# Side-chain replacements in a minibinder against glutathione-specific gamma-glutamylcyclotransferase

The target is glutathione-specific gamma-glutamylcyclotransferase from Alphaproteobacteria.

Target sequence: MRNNTPVQGKQLSKEDFLTGRHDEMIVESGLEKLMKRTPVEVRMARRDEMVCEAPAGDMVWVFGYGSLIWNPAFDYDEMRTGTLHGYHRQFCFWSKIGRGTPENPGMMLALDRGGSCKGVVLGVERERAQEELTSVFMRELTGETYHAKWGKVRTDKGTVDAITFVANHDAEQYVGRRPPEEIARYIARGCGHLGPCTDYLFNTTQHLEELGLNDPMMRRLCDLVELELS

Starting binder sequence: MTLTEEEIDELLFDIVAGLENDDKPDAFADLVVASLDQAGGGDDLVLTEADRDALEAFIREHLSPEDAEAIIAKYLDQ

In silico complex, binder last:
């Protein structure tokens, strides 16, 4: 059990995203000026475009590399493990809302350019995809942190094209690659309405390891955070 | 020739280091995926001579001559 006692945040549900509860929490925090929210209709237009563009096949796939692995907040029909080439998992964004505050920011994961990333693809039957992926697009495109694009993910059952959310380098909170010790200090201290940033790191790392998708940098960060907390 | 999974990861990181265009990493990753799929789904990249030549040509097209030569020497010249 990780020693993270100050605040245990609640996981946001599918319903929380569908009803706009996540957006409301940002407004209620008084911090909405720190994160310019993308209008809901713009998020939904991007969902519609991508579902319309989806390659032929029974499934529409979403790539999960972070919290989607342990809290997808949508009902998928199939999951596979796989590798996305050309992007790597990195704490390259401040989290000043959600997993931190402006005074004690945490950090957020994104897919940044270079390398490869082991994760999951979550498939939704095509007939359900537009409605079911509402929560994912509401969640991932709330602000300007990510761009939605197609990524090719190699799985043991073949390569799939997956909806993939990658780092927007133009976003204000993008900070690029930082030394692991610095990342660990921010993660150890960050806590916001979604709970401690340590839960984010530990849950993601634990689930990756349970799936056989070990990420040495994530494990190193866990170790460094434990030192910060000891 | 064969590149291990770790060498593929390093190659993809080295290629995109310093690039200003987000589209180039995707195109290069697609070439790697196509080669891996041809090899039957293993994690190692087994390159035919034609695949190596195609990869080298792509590297030379999109990177500076200095960066391209360094990457080719490190990964493609045994």
């Amino acid at each position: 059990m990780r020693n993270n006692t100050p605040v245990q945040g609640k996981q946001l549900s599918k319903e929380d995203f569908l009803t706009g509860r996540h957006d409301e929490m940002i407004v209620e925090s008084g911090l909405e000026k720190l994160m310019k929210r993308t209008p809901v209709e713009v998020r939904m237009a991007r969902r519609d475009e991508m579902v319309c563009e989806a390659p032929a096949g029974d499934m529409v796939w979403v790539f999960g590399y972070g919290s989607l692995i342990w809290n997808p907040a949508f009902d998928y029909d199939e999951m596979r493990t796989g590798t996305l080439h050309g992007y790597h998992r990195q704490f390259c964004f401040w989290s000043k809302i959600g997993r931190g505050t402006p005074e004690n920011p945490g950090m957020m994961l994104a897919l940044d350019r270079g390398g490869s990333c082991k994760g999951v693809v979550l498939g939704v039957e095509r007939e359900r995809a537009q409605e079911e992926l509402t929560s994912v697009f509401m969640r991932e495109l709330t602000g300007e942190t990510y761009h939605a694009k197609w990524g090719k993910v190699r799985t043991d059952k073949g390569t799939v094209d997956a909806i993939t959310f990658v780092a927007n380098h133009d976003a204000e909170q993008y900070v690029g690659r930082r030394p692991p010790e610095e990342i660990a200090r921010y993660i150890a201290r960050g806590c916001g309405h979604l709970g401690p940033c340590t839960d984010y790191l530990f849950n993601t790392t634990q689930h990756l390891e349970e799936l056989g998708l070990n990420d040495p940098m994530m494990r190193r960060l866990c170790d460094l955070v434990e030192l910060e907390l000891s | 020739m064969t590149l291990t999974e770790e060498e593929i990861d390093e190659l993809l990181f080295d290629i995109v280091a310093g690039l200003e265009n987000d589209d180039k990493p995707d195109a290069f990753a697609d070439l790697v995926v196509a080669s891996l799929d041809q090899a039957g789904g293993g994690d190692d990249l087994v390159l035919t001579e034609a695949d190596r030549d195609a990869l080298e040509a792509f590297i030379r097209e999109h990177l500076s001559p200095e960066d391209a030569e360094a990457i080719i020497a490190k990964y493609l010249d045994q």

All structures and binding effects here are model predictions, and experiments might show something different.

## Design 1: Phe13Leu and Glu20Asp

Phe13, in the binder's first helix, rests against target His88, Gly114 and Gly115, while loop residue Glu20 has no steady partner. Replacing them with leucine and aspartate, respectively, leaves computed binding about the same. Leu13 covers the same residues, suggesting that this patch does not require an aromatic ring. The starting design remains the running best.

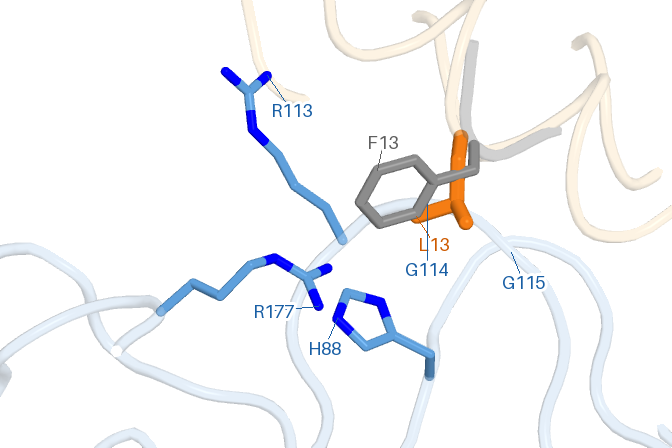
Phe13Leu near target His88, Gly114 and Gly115, with the old side chain gray, the new one orange and target residues blue. The close-ups each come from a single predicted structure, whose polar contacts are dashed; the text goes by what most predictions agree on, which may be fewer bonds.

## Design 2: Asp26Leu

Asp26, in the binder's second helix, lies against target Tyr87, hydrogen-bonds to it and forms a salt bridge with Lys149. Leucine here is predicted to weaken binding greatly and is not kept. The binder can no longer be placed reliably, probably because a hydrocarbon side chain supplies neither polar interaction.

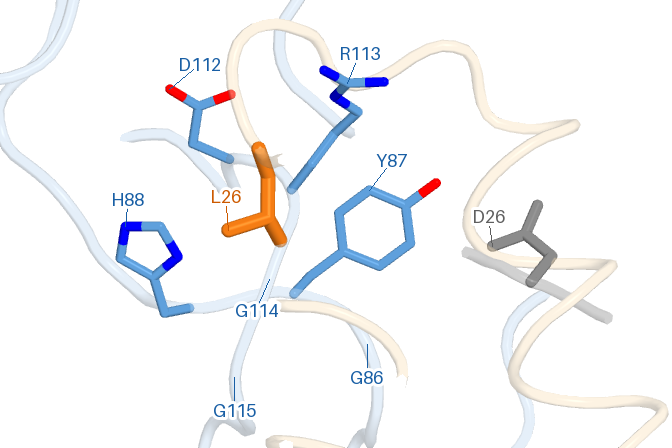
Asp26Leu laid onto the earlier design's pose, near target Tyr87, His88 and Arg113.

## Design 3: Glu5Gln and Phe13Lys

In the first helix, binder Glu5 forms a salt bridge with target Lys118, and Phe13 covers the patch around target His88. Together the replacements are predicted to be harmless, though neither is retained. Both new residues lack steady contacts and the binder takes a different pose, so the result says little about their fit in the original one.

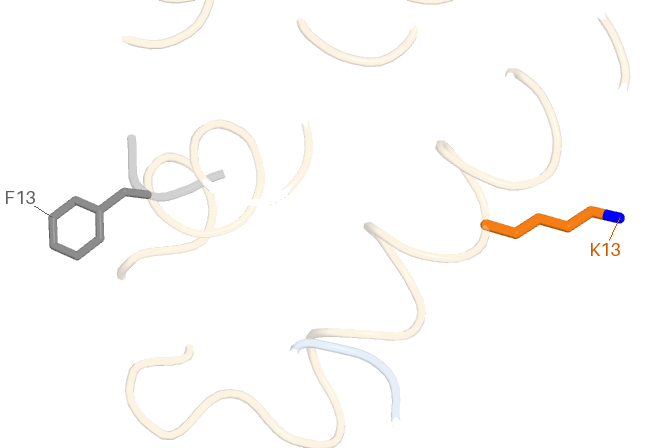
Phe13Lys, with the old binder laid onto the new pose.

## Design 4: Leu12Asn

Binder Leu12 reaches from the first helix to target His85 and Gly115. With asparagine, predicted affinity falls, so leucine stays. Asn12 lies against Gly114 and Gly115 and hydrogen-bonds to the Gly115 backbone, while binder Val32 now meets His85. These gains apparently fail to repay the loss of leucine's nonpolar contact with the histidine.

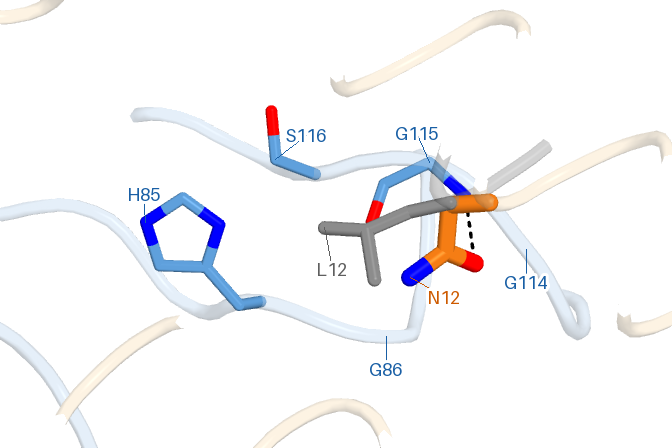
Leu12Asn beside target His85, Gly114 and Gly115.

## Design 5: Phe13Ile and Asp26Ser

Binder Phe13 contacts target His88, Gly114 and Gly115, and Asp26 engages target Tyr87 and Lys149. Computed binding drops sharply with this pair, which is discarded. No dependable pose emerges. Loss of the Asp26 carboxylate is the likelier cause, given design 2, but neither replacement is tested alone.

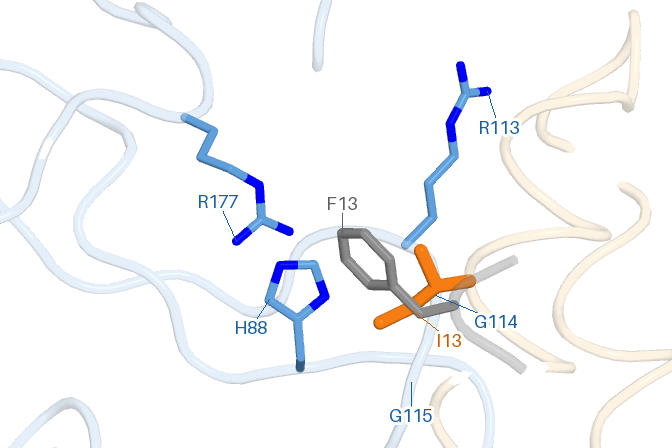
Phe13Ile near target His88, Gly114 and Gly115.

## Design 6: Val16Asn

Val16, in the binder's first helix, sits against target Arg113 and Gly114. Asparagine is predicted to strengthen binding, and this design becomes the running best. Asn16 preserves those contacts and adds a hydrogen bond to Arg113. A small amide probably suits this polar neighborhood because it fills similar space while offering hydrogen bonds that valine's side chain cannot.

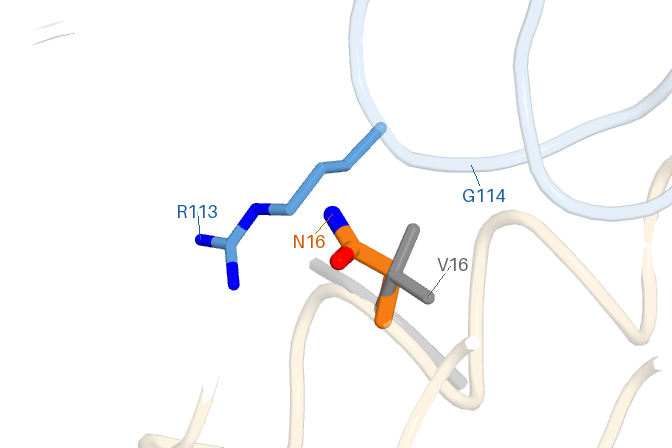
Val16Asn beside target Arg113 and Gly114.

## Design 7: Ile8Tyr

Binder Ile8, in the first helix, only grazes target His85. Tyrosine is expected to hurt binding badly and is dropped. The binder's placement becomes uncertain, leaving no contacts to explain the loss. The large ring may crowd the interface or disturb the binder's own packing.

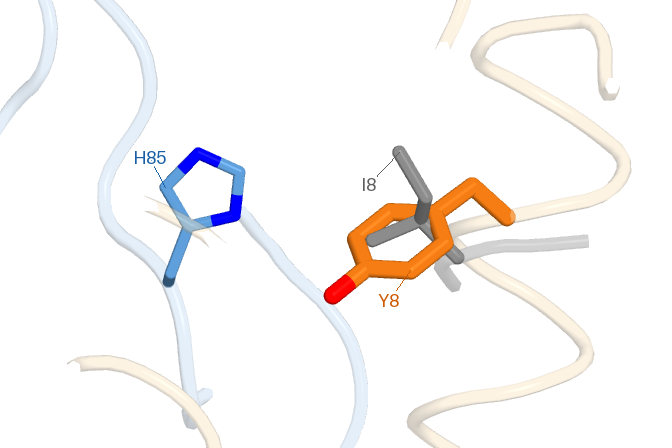
Ile8Tyr near target His85.

## Design 8: Pro25Ser

Pro25, in the binder's second helix, makes only glancing contact with target Arg113. Predicted affinity rises with serine, which joins Asn16 in the running best. Ser25 has no steady target partner, so direct contacts do not explain the gain. Removing proline's backbone constraint may let the helix settle more favorably.

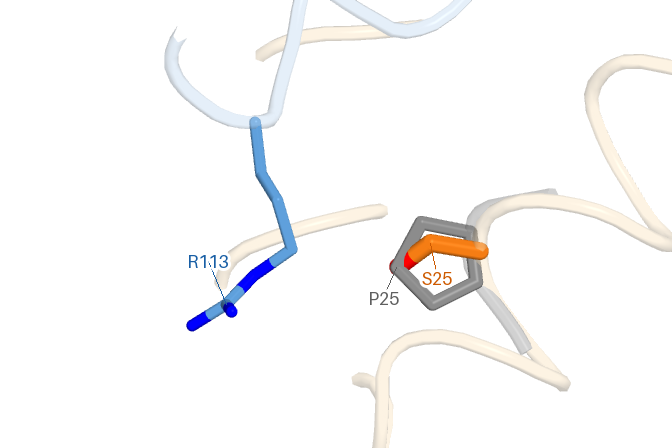
Pro25Ser near target Arg113.

## Design 9: Ala29Leu and Gly41Glu

Binder Ala29, in the second helix, touches target His85, and loop residue Gly41 hydrogen-bonds through its backbone to target Arg154. The pair is predicted to be harmful and is not kept.

Leu29 reaches His85 and Gly86, while Glu41 scarcely meets Arg154. Binder Asp26 trades its hydrogen bond to target Tyr87 for a salt bridge with Arg113, binder Asp30 loses target Lys152, and binder Val33 shifts from His85 to Lys152. Either added bulk or lost loop flexibility could be responsible.

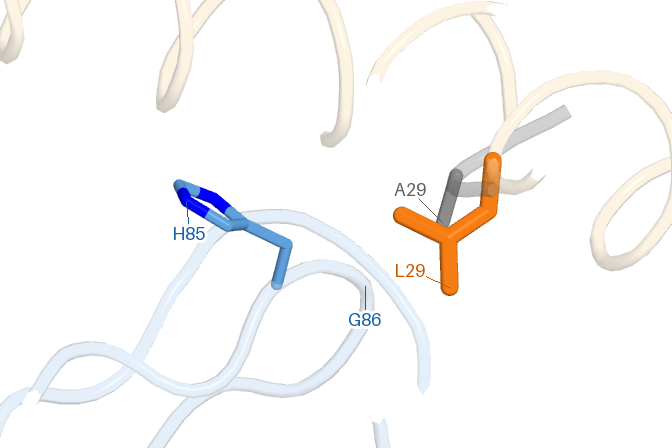
Ala29Leu beside target His85 and Gly86.

## Design 10: Glu5Asp and Asn16Leu

In the running best, Glu5 pairs with target Lys118, and Asn16 lies against target Arg113 and Gly114. Computed binding is essentially unchanged by the replacements, and neither is adopted. The shorter Asp5 hardly reaches Lys118, while Leu16 keeps asparagine's neighbors. Binder Asp26 gains a salt bridge to Arg113 as binder Asp37 loses its bridge to target Arg154, so opposing effects may cancel.

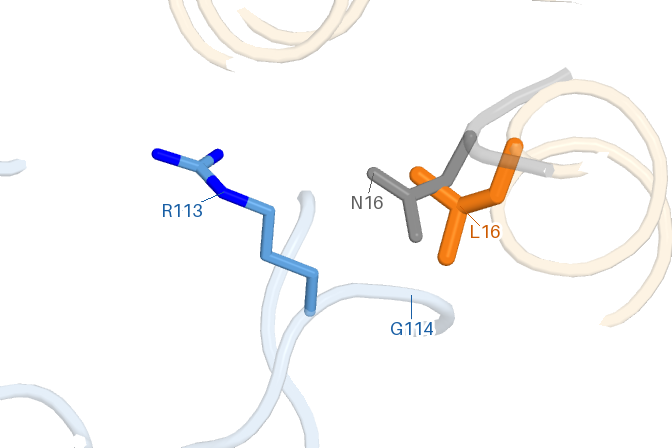
Asn16Leu beside target Arg113 and Gly114.

## Design 11: Phe13Met

Binder Phe13, which covers target His88, Gly114 and Gly115, is now replaced alone. Predicted affinity holds steady, and the running best keeps phenylalanine. Methionine makes the same contacts, supporting the idea that nonpolar coverage here can come in several shapes.

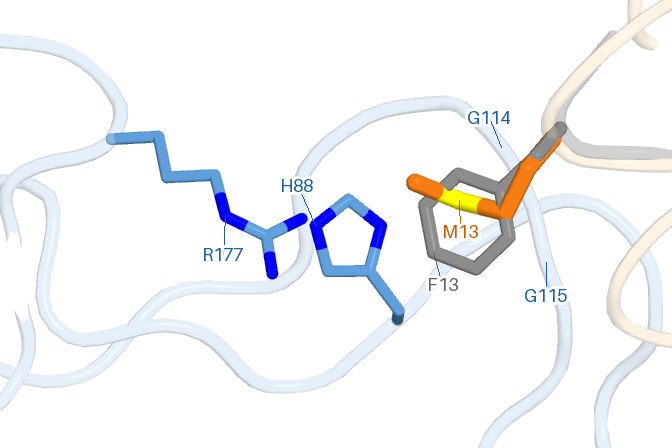
Phe13Met near target His88, Gly114, Gly115 and Arg177.

## Design 12: Leu12Gly

Glycine removes the binder side chain that lies against target His85 and Gly115. Computed binding goes down steeply, and Leu12 is retained.

Gly12 merely brushes Gly114 and Gly115. Binder Asp9 loses its packing with Gly115, and Phe13 and Asn16 lose theirs with Gly114. New contacts from binder Asp9, Glu20 and Asp22 to target Ser116, Arg113 and Tyr87, respectively, do not compensate. Leucine probably seats the first helix, which glycine may also destabilize.

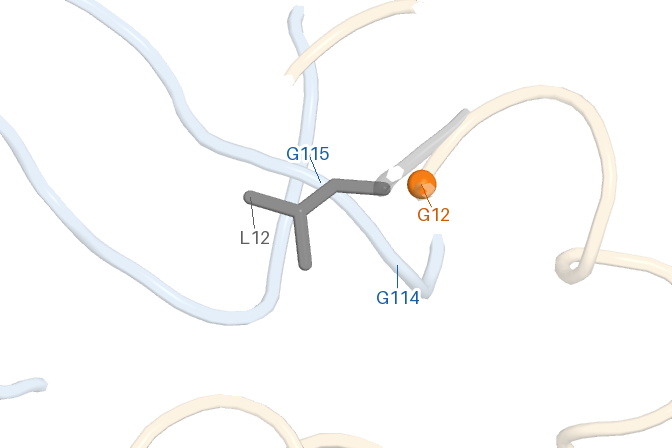
Leu12Gly near target Gly114 and Gly115, with the old binder laid onto the new pose.

## Design 13: Asp22Glu and Val33Thr

In the second helix, binder Asp22 lies against target Arg113 in a salt bridge, and Val33 touches target His85 and Arg154. The combination is expected to help binding, and both replacements enter the running best.

Glu22 keeps the Arg113 interactions and adds a hydrogen bond to target His147. Thr33 retains only Arg154, and binder Asp26 gains close contact with target Tyr87. Glutamate's longer reach is a plausible explanation, although its contribution cannot be separated from threonine's.

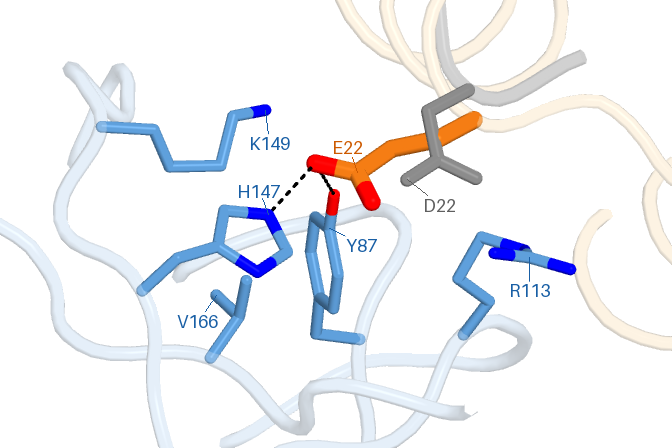
Asp22Glu among target Tyr87, Arg113, His147 and Lys149.

## Design 14: Asp9Pro and Asp37Glu

Binder Asp9, in the first helix, touches target Gly115 and hydrogen-bonds to the Ser116 backbone. Asp37, in the second, forms a salt bridge with target Arg154 and a hydrogen bond with Thr159. Replacing both is predicted to weaken binding severely, so the aspartates stay. The complex has no trustworthy pose. Proline may disrupt the first helix, but the longer acid at position 37 could also contribute.

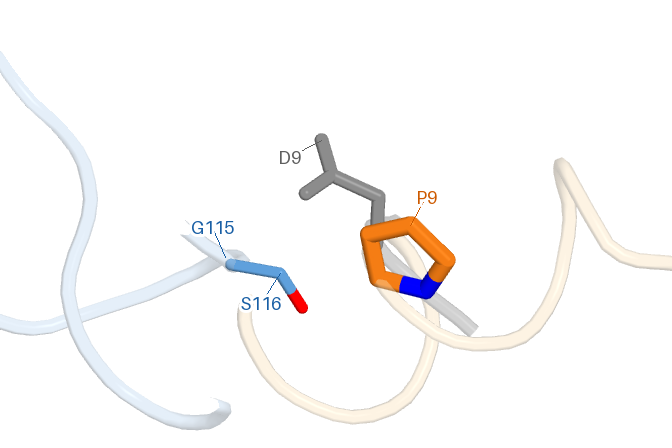
Asp9Pro laid onto the earlier design's pose, beside target Gly115 and Ser116.

## Design 15: Glu22Phe

Binder Glu22 pairs with target Arg113 and hydrogen-bonds to His147. Predicted affinity falls with phenylalanine, which is set aside. Phe22 still lies against Arg113 and makes a backbone hydrogen bond to it, but the salt bridge and the His147 bond disappear. This site seems to reward a carboxylate more than a broad nonpolar surface.

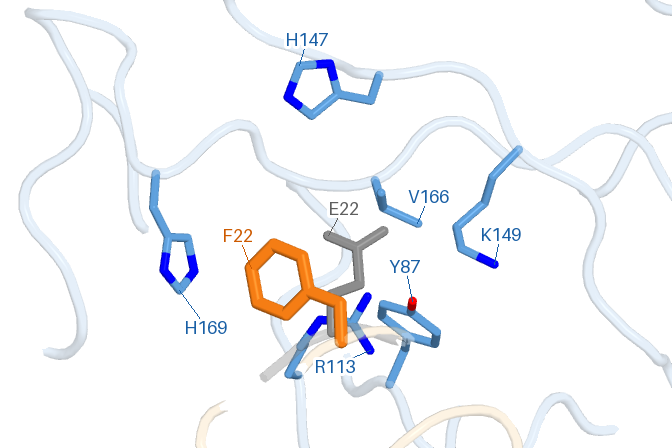
Glu22Phe among target Tyr87, Arg113, His147 and Lys149.

## Design 16: Glu20Asn

Glu20, in the binder's loop, now lightly touches target Arg113. Asparagine is predicted to be harmless but brings no clear gain, leaving the running best unchanged. Asn20 hydrogen-bonds to Arg113, a bond that may be worth little more than the interactions with water it replaces.

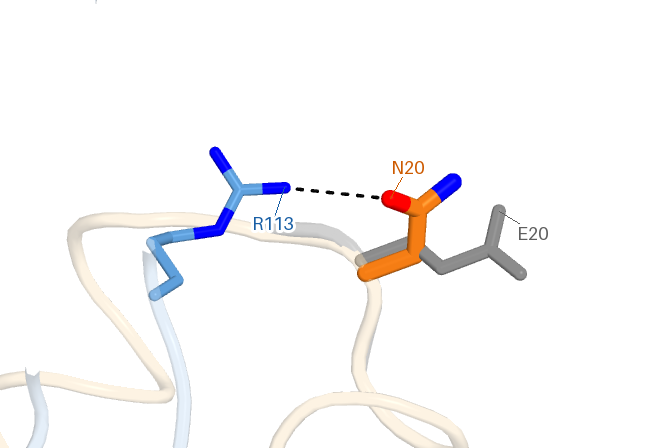
Glu20Asn beside target Arg113.

## Design 17: Asp30Glu

Binder Asp30, in the second helix, rests against target Lys152. Computed binding stays about level with glutamate, which is not carried forward. Glu30 keeps that contact, and binder Glu22 gains a salt bridge to target Lys149. Either length of acid appears to fit.

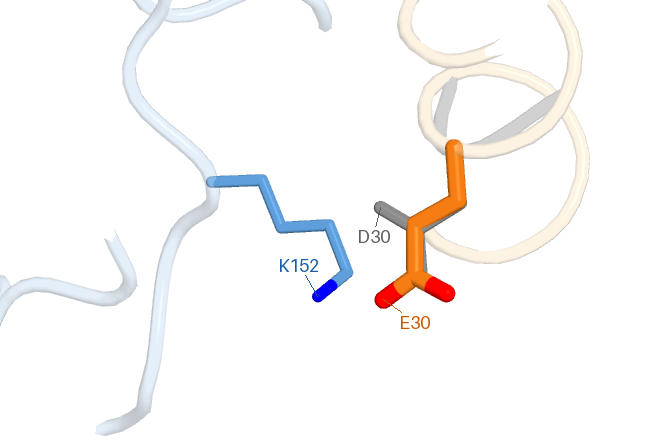
Asp30Glu beside target Lys152.

## The final design

The overall best is design 13, carrying Val16Asn, Asp22Glu, Pro25Ser and Val33Thr. It is predicted to bind far better than the starting design, and its interface is modelled with confidence.

Final binder sequence: MTLTEEEIDELLFDINAGLENEDKSDAFADLVTASLDQAGGGDDLVLTEADRDALEAFIREHLSPEDAEAIIAKYLDQ

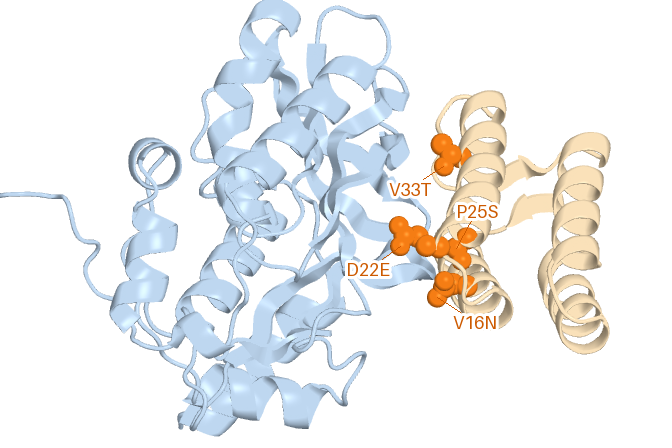
The whole final complex, with the target pale blue, the binder pale orange and side chains that differ from the start as orange spheres.

## What this target wants from a binder

The predictions favor nonpolar coverage of target His85, His88, Gly114 and Gly115. Binder position 12 prefers leucine to asparagine or glycine, whereas position 13 covers its patch with phenylalanine, methionine or leucine. At position 16, beside target Arg113, asparagine improves on valine, although leucine does about as well when combined with Glu5Asp.

Around this patch, the predictions favor acids facing the target's basic residues. Binder Asp26, which engages target Tyr87 and Lys149, appears especially important, and Glu22 links target Arg113 with His147. Binder Asp9 and Asp37 hold target Ser116 and Arg154, though their individual worth is unresolved. Thr33, Leu36 and the backbones of Gly41 and Gly42 complete the binder's contact with Arg154. Position 25 favors serine over proline, while positions 5, 20 and 30 tolerate the conservative replacements tried.

The predictions argue against removing the charge at binder position 22 or 26, giving up Leu12, or placing tyrosine at position 8. Paired replacements also cast suspicion on proline at 9, added bulk at 29 and loss of glycine at 41. An extra hydrogen bond does not by itself ensure higher predicted affinity, particularly when it comes at the cost of existing packing.